Q: What chemical problem does this site pose for a binder?

A: It mixes oily side chains with charged and polar ones, so a binder has to cover the former without stranding the latter away from water. The target is an EF-hand domain-containing protein from Malpighiales, possibly just one domain of it. All structures and binding outcomes here are computed predictions, not measurements.

Q: These are the sequences of the target and a 67-residue minibinder.

Target: MEEISETAKAYYANLSEKQKRLAKDFFNEMDKDGDGKITFDEYEQRIKPKKGFNPIASSDFFRKLDKDGNGTLDFDEFVTLHYICATRRVFYCDECRVFLDRVYFTCVQCFNGSGNTYDLCVSCYRDKNIINHHKDAVFLDNYTMLHAKRNQNNASASKGKKGVEETVELAK

Starting binder: SIVKILKIIRKKAESELKDLTDYLIELEEEADEGSEEDQENIKIVKELIDEVQYIIQKANMLIFFLE

How do they meet?

A: Mostly through the binder's second helix and tail. Its Tyr54, Gln57 and Lys58 lie around target Leu22, while its Met61, Leu62, Phe64 and Phe65 cover a patch including target Phe26, Ile47 and Cys85. Binder Glu14 and Glu51 form salt bridges with target Arg88 and Lys18, respectively. This design is the current lead, the reference for each trial until something beats it.

Q: Suppose the binder takes on leucine 62 to phenylalanine and phenylalanine 65 to valine. What happens to binding?

A: It probably weakens, and no reliable pose emerges. In the current lead, both residues touch target Phe26, and Phe65 also reaches target Met30, Arg46 and Ile47. Valine may be too short for that space, but either edit could be responsible.

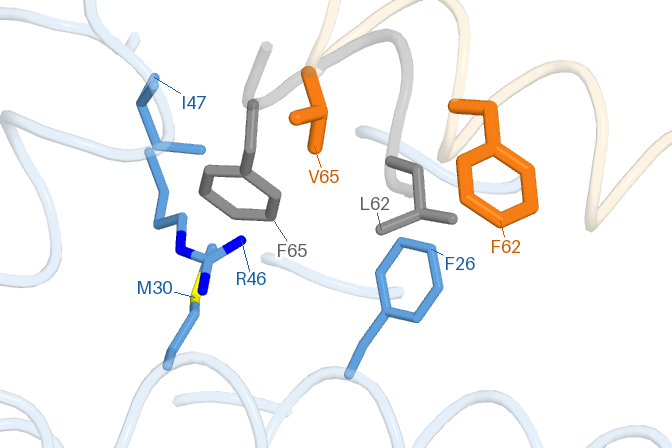
Leucine 62 to phenylalanine and phenylalanine 65 to valine near target Phe26, Met30, Arg46 and Ile47, with old side chains gray, new ones orange and target residues blue. Throughout, dashed lines are the polar contacts of just the one model drawn; the text follows the consensus of the predictions, so the two can differ.

Q: How does binding shift with glutamate 14 to tryptophan?

A: It likely weakens, and the binder's placement becomes uncertain. Tryptophan cannot replace glutamate's salt bridge to target Arg88. That negative charge may matter especially because the binder's positive Arg10 also lies against Arg88.

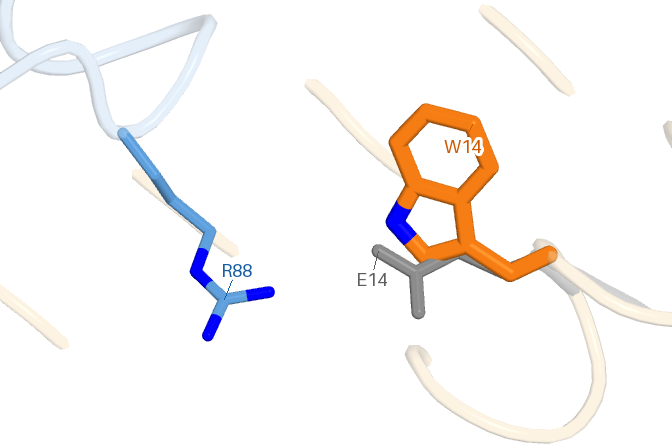
Glutamate 14 to tryptophan beside target Arg88, with the variant laid onto the earlier pose.

Q: Does isoleucine 2 to glutamate improve recognition of the target?

A: No, predicted recognition is about the same. Neither side chain makes lasting contact with the target from this end of the first helix.

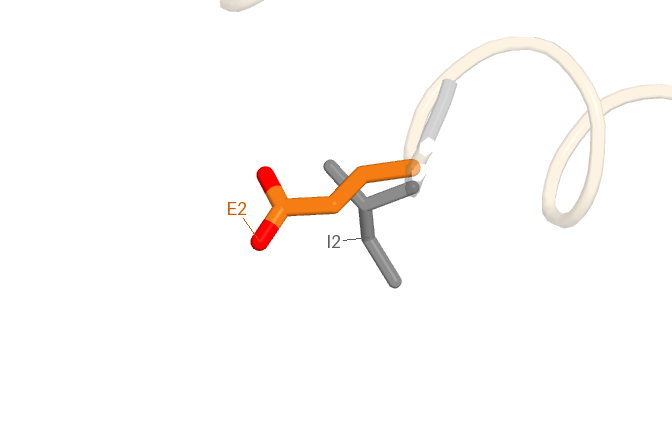
Isoleucine 2 to glutamate, with no target residue close enough to draw.

Q: Suppose the edits are arginine 10 to histidine and lysine 58 to serine. What follows?

A: Binding probably weakens, with no trustworthy pose. Binder Arg10 rests against target Arg88 despite their like charges, and binder Lys58 against target Leu22. Shorter side chains may forfeit that packing, though the two effects cannot be separated.

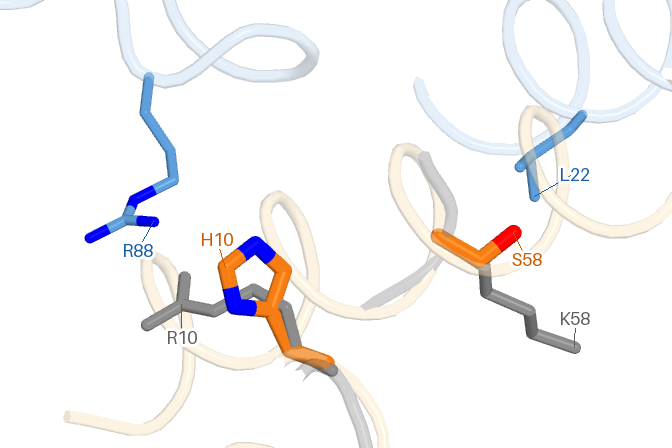
Arginine 10 to histidine and lysine 58 to serine near target Arg88 and Leu22, overlaid on the earlier pose.

Q: How does binding respond to valine 52 to alanine with glutamine 57 to isoleucine?

A: It probably strengthens, and this becomes the current lead. Binder Gln57 hydrogen-bonds to target Gln19 and His82; isoleucine gives up those bonds and nestles against target Gln19, Leu22 and Ala86. Binder Gln53 and the backbone of Asp50 now bond to that Gln19 instead. A nonpolar group plausibly suits this spot, although position 52 could contribute without touching the target.

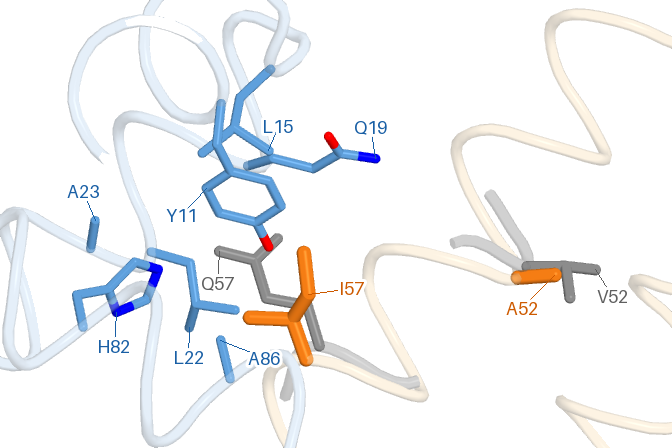
Glutamine 57 to isoleucine and valine 52 to alanine, with target Gln19, Leu22, His82 and Ala86.

Q: Do aspartate 50 to alanine and methionine 61 to phenylalanine improve recognition?

A: No, it is predicted to worsen greatly. Binder Ala50 keeps the backbone bond to target Gln19, and Phe61 meets the same target residues as methionine: Phe26, His82, Cys85 and Ala86. Binder Phe65, however, loses touch with target Phe26. A rigid ring may crowd the site, but the contacts hardly explain so large a drop, and neither edit is isolated.

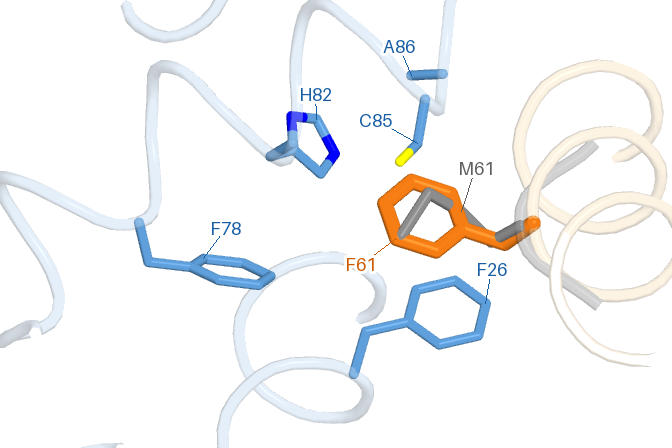
Methionine 61 to phenylalanine among target Phe26, His82, Cys85 and Ala86.

Q: Suppose glutamate 51 to aspartate is introduced. What happens?

A: Binding likely improves, making this the current lead. Binder Glu51 by now only grazes target Lys18, whereas aspartate forms a salt bridge with it. Neighbouring Asp50 also gains hydrogen bonds to target Ser16 and Gln19. The charge is unchanged, so the shorter side chain seems to position it better.

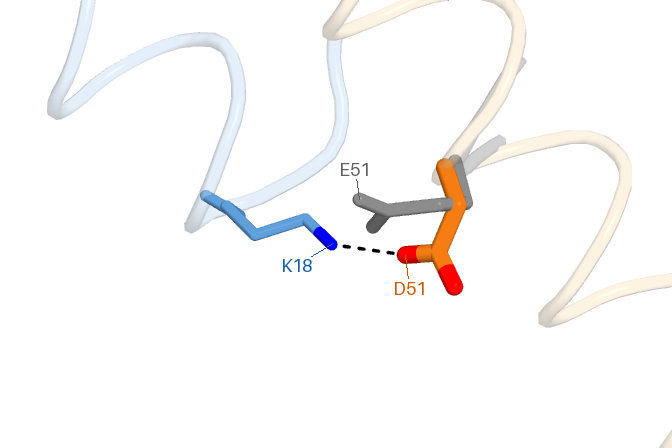
Glutamate 51 to aspartate beside target Lys18.

Q: How does binding shift with isoleucine 2 to glutamate on this newer lead?

A: It probably does not shift. Both side chains again stay clear of the target, and the edit is left behind.

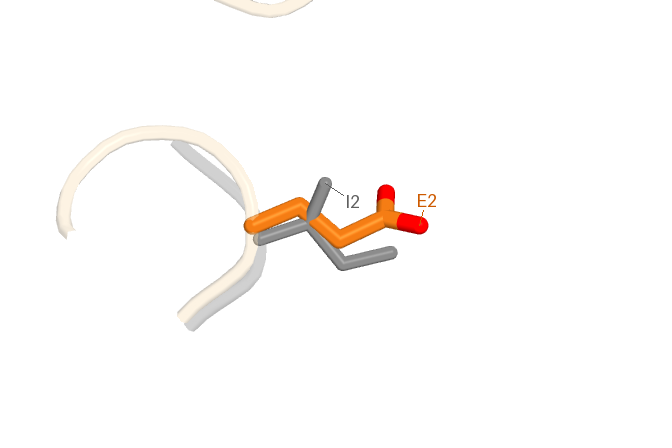
Isoleucine 2 to glutamate, with no target residue near enough to show.

Q: Do aspartate 50 to glutamate and leucine 66 to asparagine improve recognition?

A: No, it is expected to stay similar. Binder Glu50 loses aspartate's side-chain bonds to target Ser16, Lys18 and Gln19, keeping the backbone bond to Gln19. In the tail, a backbone bond to target Lys50 goes, while binder Phe65 gains one to target Arg46. These changes may be minor or may offset each other. The current lead stays.

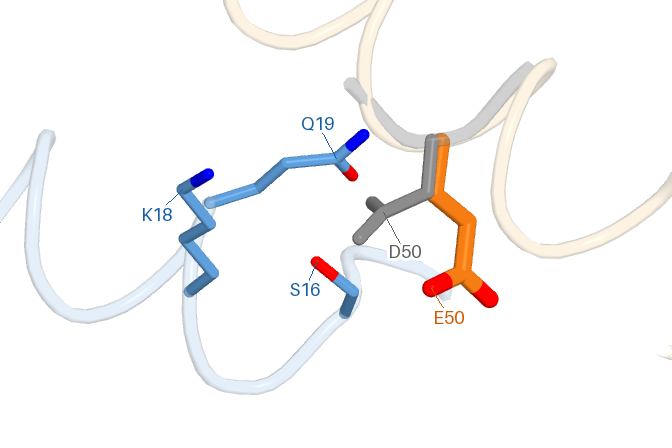
Aspartate 50 to glutamate near target Ser16, Lys18 and Gln19.

Q: Suppose the binder gets isoleucine 57 to arginine. What then?

A: Binding probably weakens. Arginine keeps contact with target Ala86 but loses Gln19 and Leu22. A long, charged side chain appears ill suited to the space that compact, oily isoleucine fills.

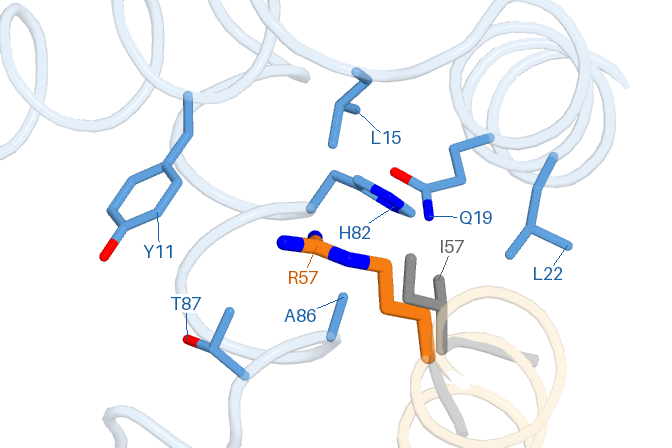
Isoleucine 57 to arginine near target Gln19, Leu22 and Ala86.

Q: How does binding change with leucine 62 to arginine and glutamate 67 to glutamine?

A: It probably strengthens, and both edits enter the current lead. Binder Arg62 lies against target Phe26 as leucine does, presumably using its hydrocarbon stem, while position 67 loses a faint contact with target Lys50. Binder Phe65 leaves target Phe26 and gains Tyr43, Leu81 and Cys85. That reseating may be the benefit, but neither edit can be credited alone.

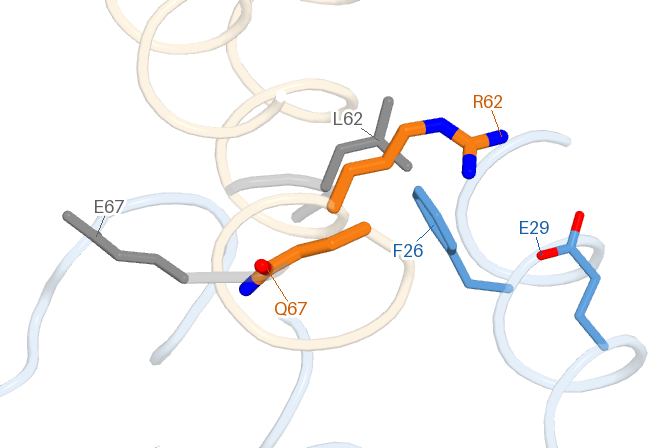
Leucine 62 to arginine and glutamate 67 to glutamine, with target Phe26 and Glu29.

Q: Do aspartate 50 to valine and phenylalanine 64 to tyrosine improve recognition?

A: No, the prediction barely moves, so neither is kept. Binder Val50 trades side-chain hydrogen bonds with target Ser16 and Gln19 for simple packing. Binder Tyr64 loses target Ile47, keeps Ile56, Cys85 and Val90, and bonds backbone to backbone with Lys48. Aspartate 50 thus looks dispensable, and either ring seems acceptable at 64.

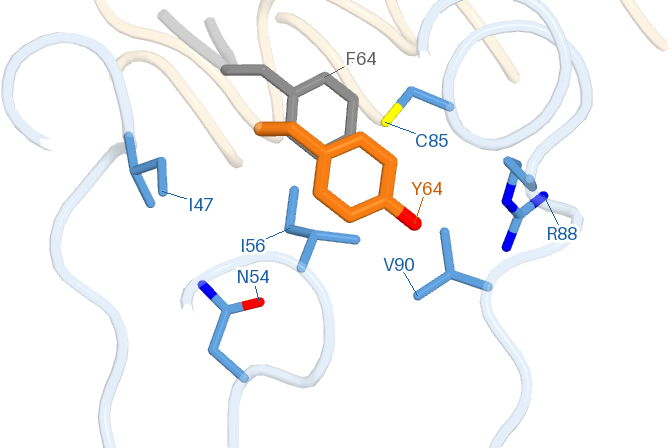
Phenylalanine 64 to tyrosine near target Ile47, Ile56, Cys85 and Val90.

Q: Suppose isoleucine 57 to glutamate comes with phenylalanine 65 to tyrosine. What happens to binding?

A: It probably weakens sharply. Binder Glu57 hydrogen-bonds to target Tyr11 and Gln19 but leaves Leu22, and binder Asp50 loses its hydrogen bonds. Tyr65 abandons target Tyr43, Ile47, Leu81 and Cys85, and bonds to the backbone of target Phe26. Both edits put polar groups in oily surroundings, and the new bonds apparently fail to repay that cost. Their separate shares are unknown.

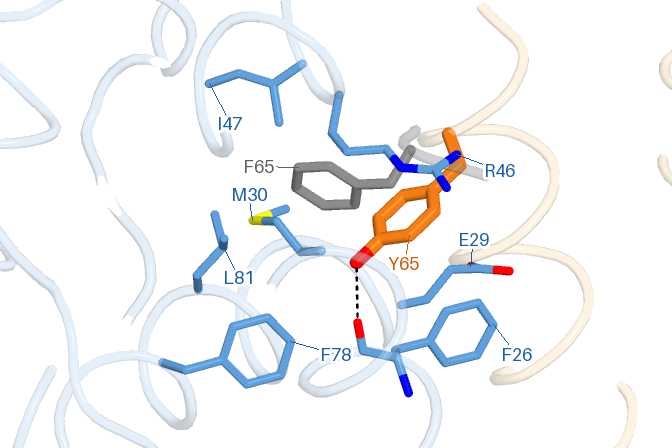
Phenylalanine 65 to tyrosine near target Phe26, Glu29, Met30, Ile47 and Leu81.

Q: How does binding shift with methionine 61 to valine?

A: Probably very little, and the current lead stands. Valine still touches target Phe26, Cys85 and Ala86, though not His82. Binder Phe65 loses some packing, while binder Arg62 gains a salt bridge to target Glu29, perhaps in compensation. A smaller nonpolar residue seems tolerated here.

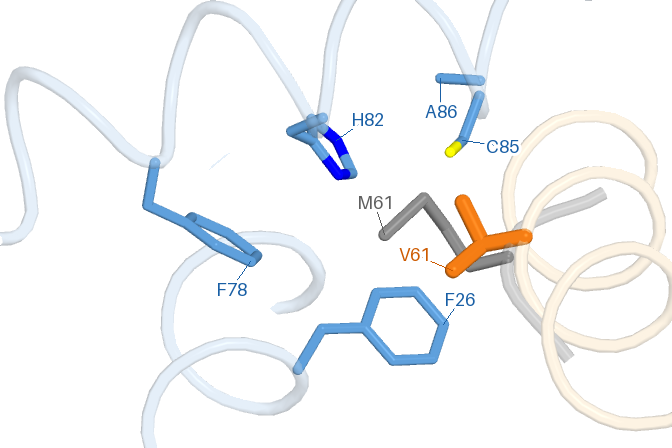
Methionine 61 to valine among target Phe26, His82, Cys85 and Ala86.

Q: Do aspartate 50 to asparagine and phenylalanine 64 to lysine improve recognition?

A: No, predicted recognition worsens. Binder Asn50 retains only the backbone bond to target Gln19, and Lys64 loses target Ile47 and Val90. Since position 50 accepts valine and glutamate in other pairs, the likelier cause is replacing a ring with a charge on this greasy surface.

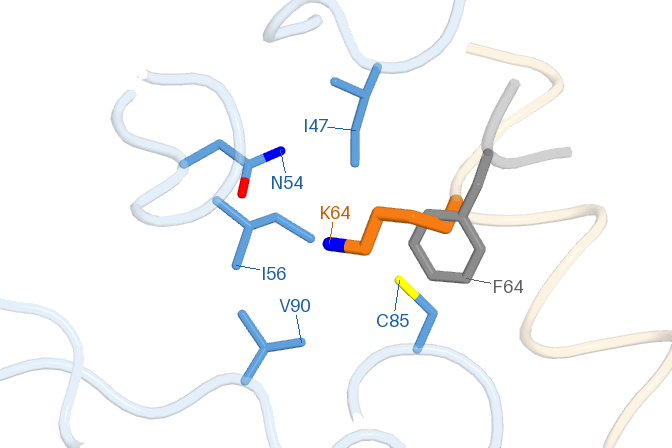
Phenylalanine 64 to lysine near target Ile47, Ile56, Cys85 and Val90.

Q: Suppose isoleucine 57 to valine is introduced. What is the effect?

A: Binding probably weakens. One carbon smaller, valine still meets target Leu22 and Ala86 but no longer Gln19, which also loses bonds to binder Gln53 and the Asp50 backbone. Size evidently matters here, as well as oiliness.

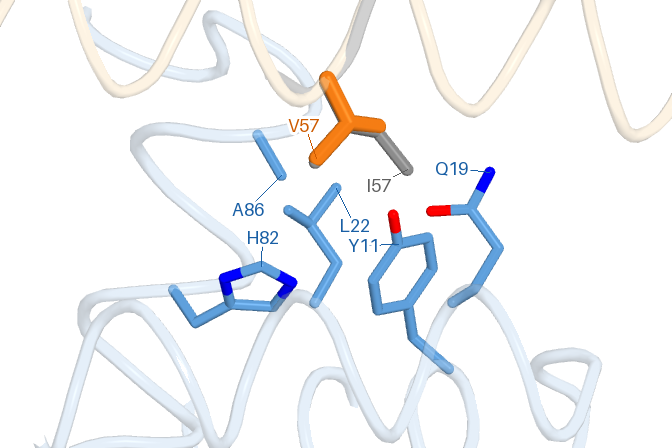
Isoleucine 57 to valine near target Gln19, Leu22 and Ala86, with the old binder laid onto the new pose.

Q: How does binding respond to isoleucine 25 to valine with phenylalanine 65 to methionine?

A: It probably holds steady, and neither edit carries forward. Binder position 25 has no persistent target contact. Met65 touches target Phe26 and Met30, a narrower footprint than the ring's, while binder Arg62 pairs with target Glu29. A sizeable, flexible nonpolar chain may suffice, though the contacts do not fully explain why so little changes.

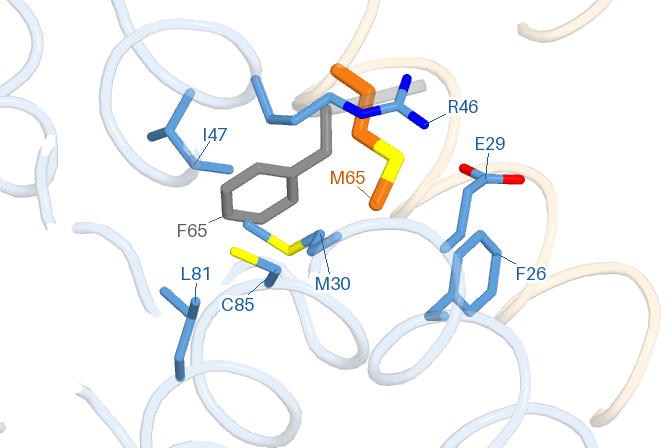
Phenylalanine 65 to methionine near target Phe26, Met30, Ile47 and Leu81.

Q: Do leucine 66 to lysine and glutamine 67 to serine improve recognition?

A: Yes, predicted recognition improves, and this is now the current lead. Where binder Leu66 touches target Phe26, lysine runs along target Arg46, Ile47 and Lys48, hydrogen-bonding to the backbones of Gln45 and Arg46. Ser67 adds a backbone bond to target Arg46 where glutamine has no stable contact, and binder Arg62 bridges to target Glu29. Together the edits seem to fasten the tail down.

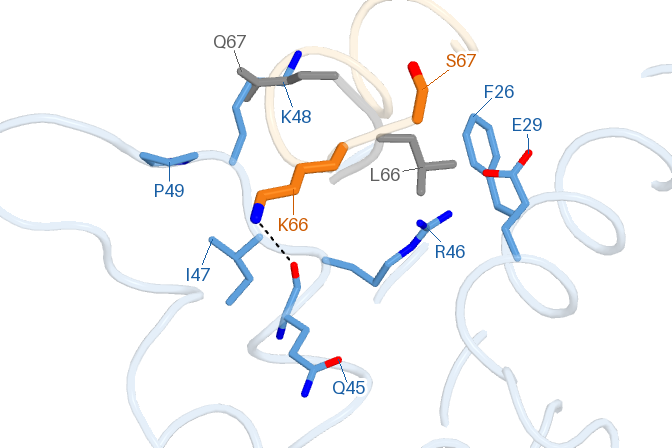
Leucine 66 to lysine and glutamine 67 to serine near target Gln45, Arg46, Ile47 and Lys48.

Q: Suppose the binder takes on isoleucine 57 to threonine and lysine 66 to glutamate. What happens?

A: Binding probably weakens. Binder Thr57 hydrogen-bonds to target Gln19 but loses Ala86, and the bonds around binder Asp50 and Gln53 mostly disappear. Glu66 keeps backbone bonding to target Arg46 but loses Gln45 and Ile47. Either edit could hurt, and threonine shares valine's shortness.

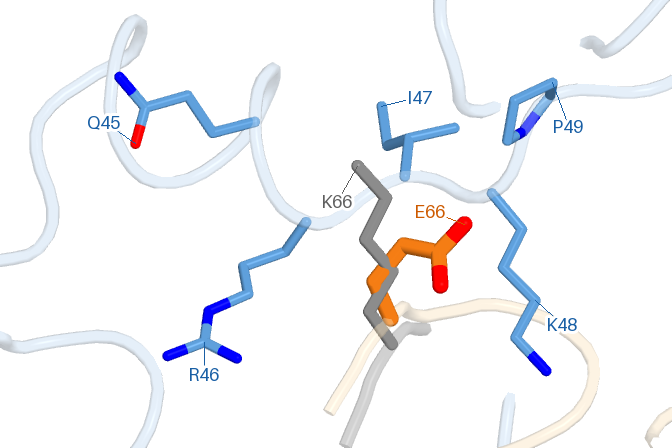
Lysine 66 to glutamate near target Gln45, Arg46, Ile47 and Lys48.

Q: Which design comes out best overall?

A: The one carrying Ala52, Ile57, Asp51, Arg62, Lys66 and Ser67. It is predicted to bind far better than the starting binder, with a confidently modelled interface.

Final binder: SIVKILKIIRKKAESELKDLTDYLIELEEEADEGSEEDQENIKIVKELIDDAQYIIIKANMRIFFKS

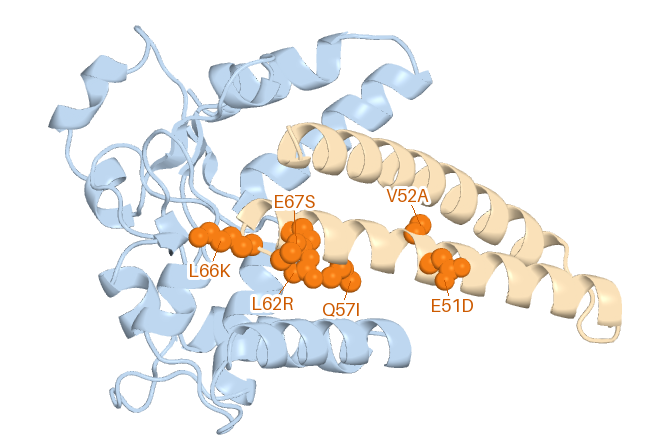
The final complex, with the target pale blue, the binder pale orange and side chains differing from the start as orange spheres.

Q: What does this target want from a binder?

A: The predictions favor a well-fitted nonpolar core along the binder's second helix and tail. Position 57, against target Gln19, Leu22 and Ala86, does best with isoleucine; designs with shorter, polar or charged residues there fare worse. Position 61 suits methionine or valine, position 64 an aromatic ring, and position 65 phenylalanine or perhaps methionine. Binder Tyr54 and Asn60 also hold the interface, but their alternatives are untested.

Around that core, the predictions favor binder Glu14 opposite target Arg88, Asp51 opposite target Lys18, and Arg62 by target Phe26 and Glu29. A Lys66 and Ser67 tail follows the target backbone around Arg46, while binder positions 2 and 50 appear forgiving.

They argue against tryptophan at 14 and, on the weaker evidence of paired edits, against phenylalanine at 61, lysine at 64, valine or tyrosine at 65, and shortening Arg10 and Lys58 together. In this core, a new hydrogen bond seems a poor exchange for close nonpolar packing.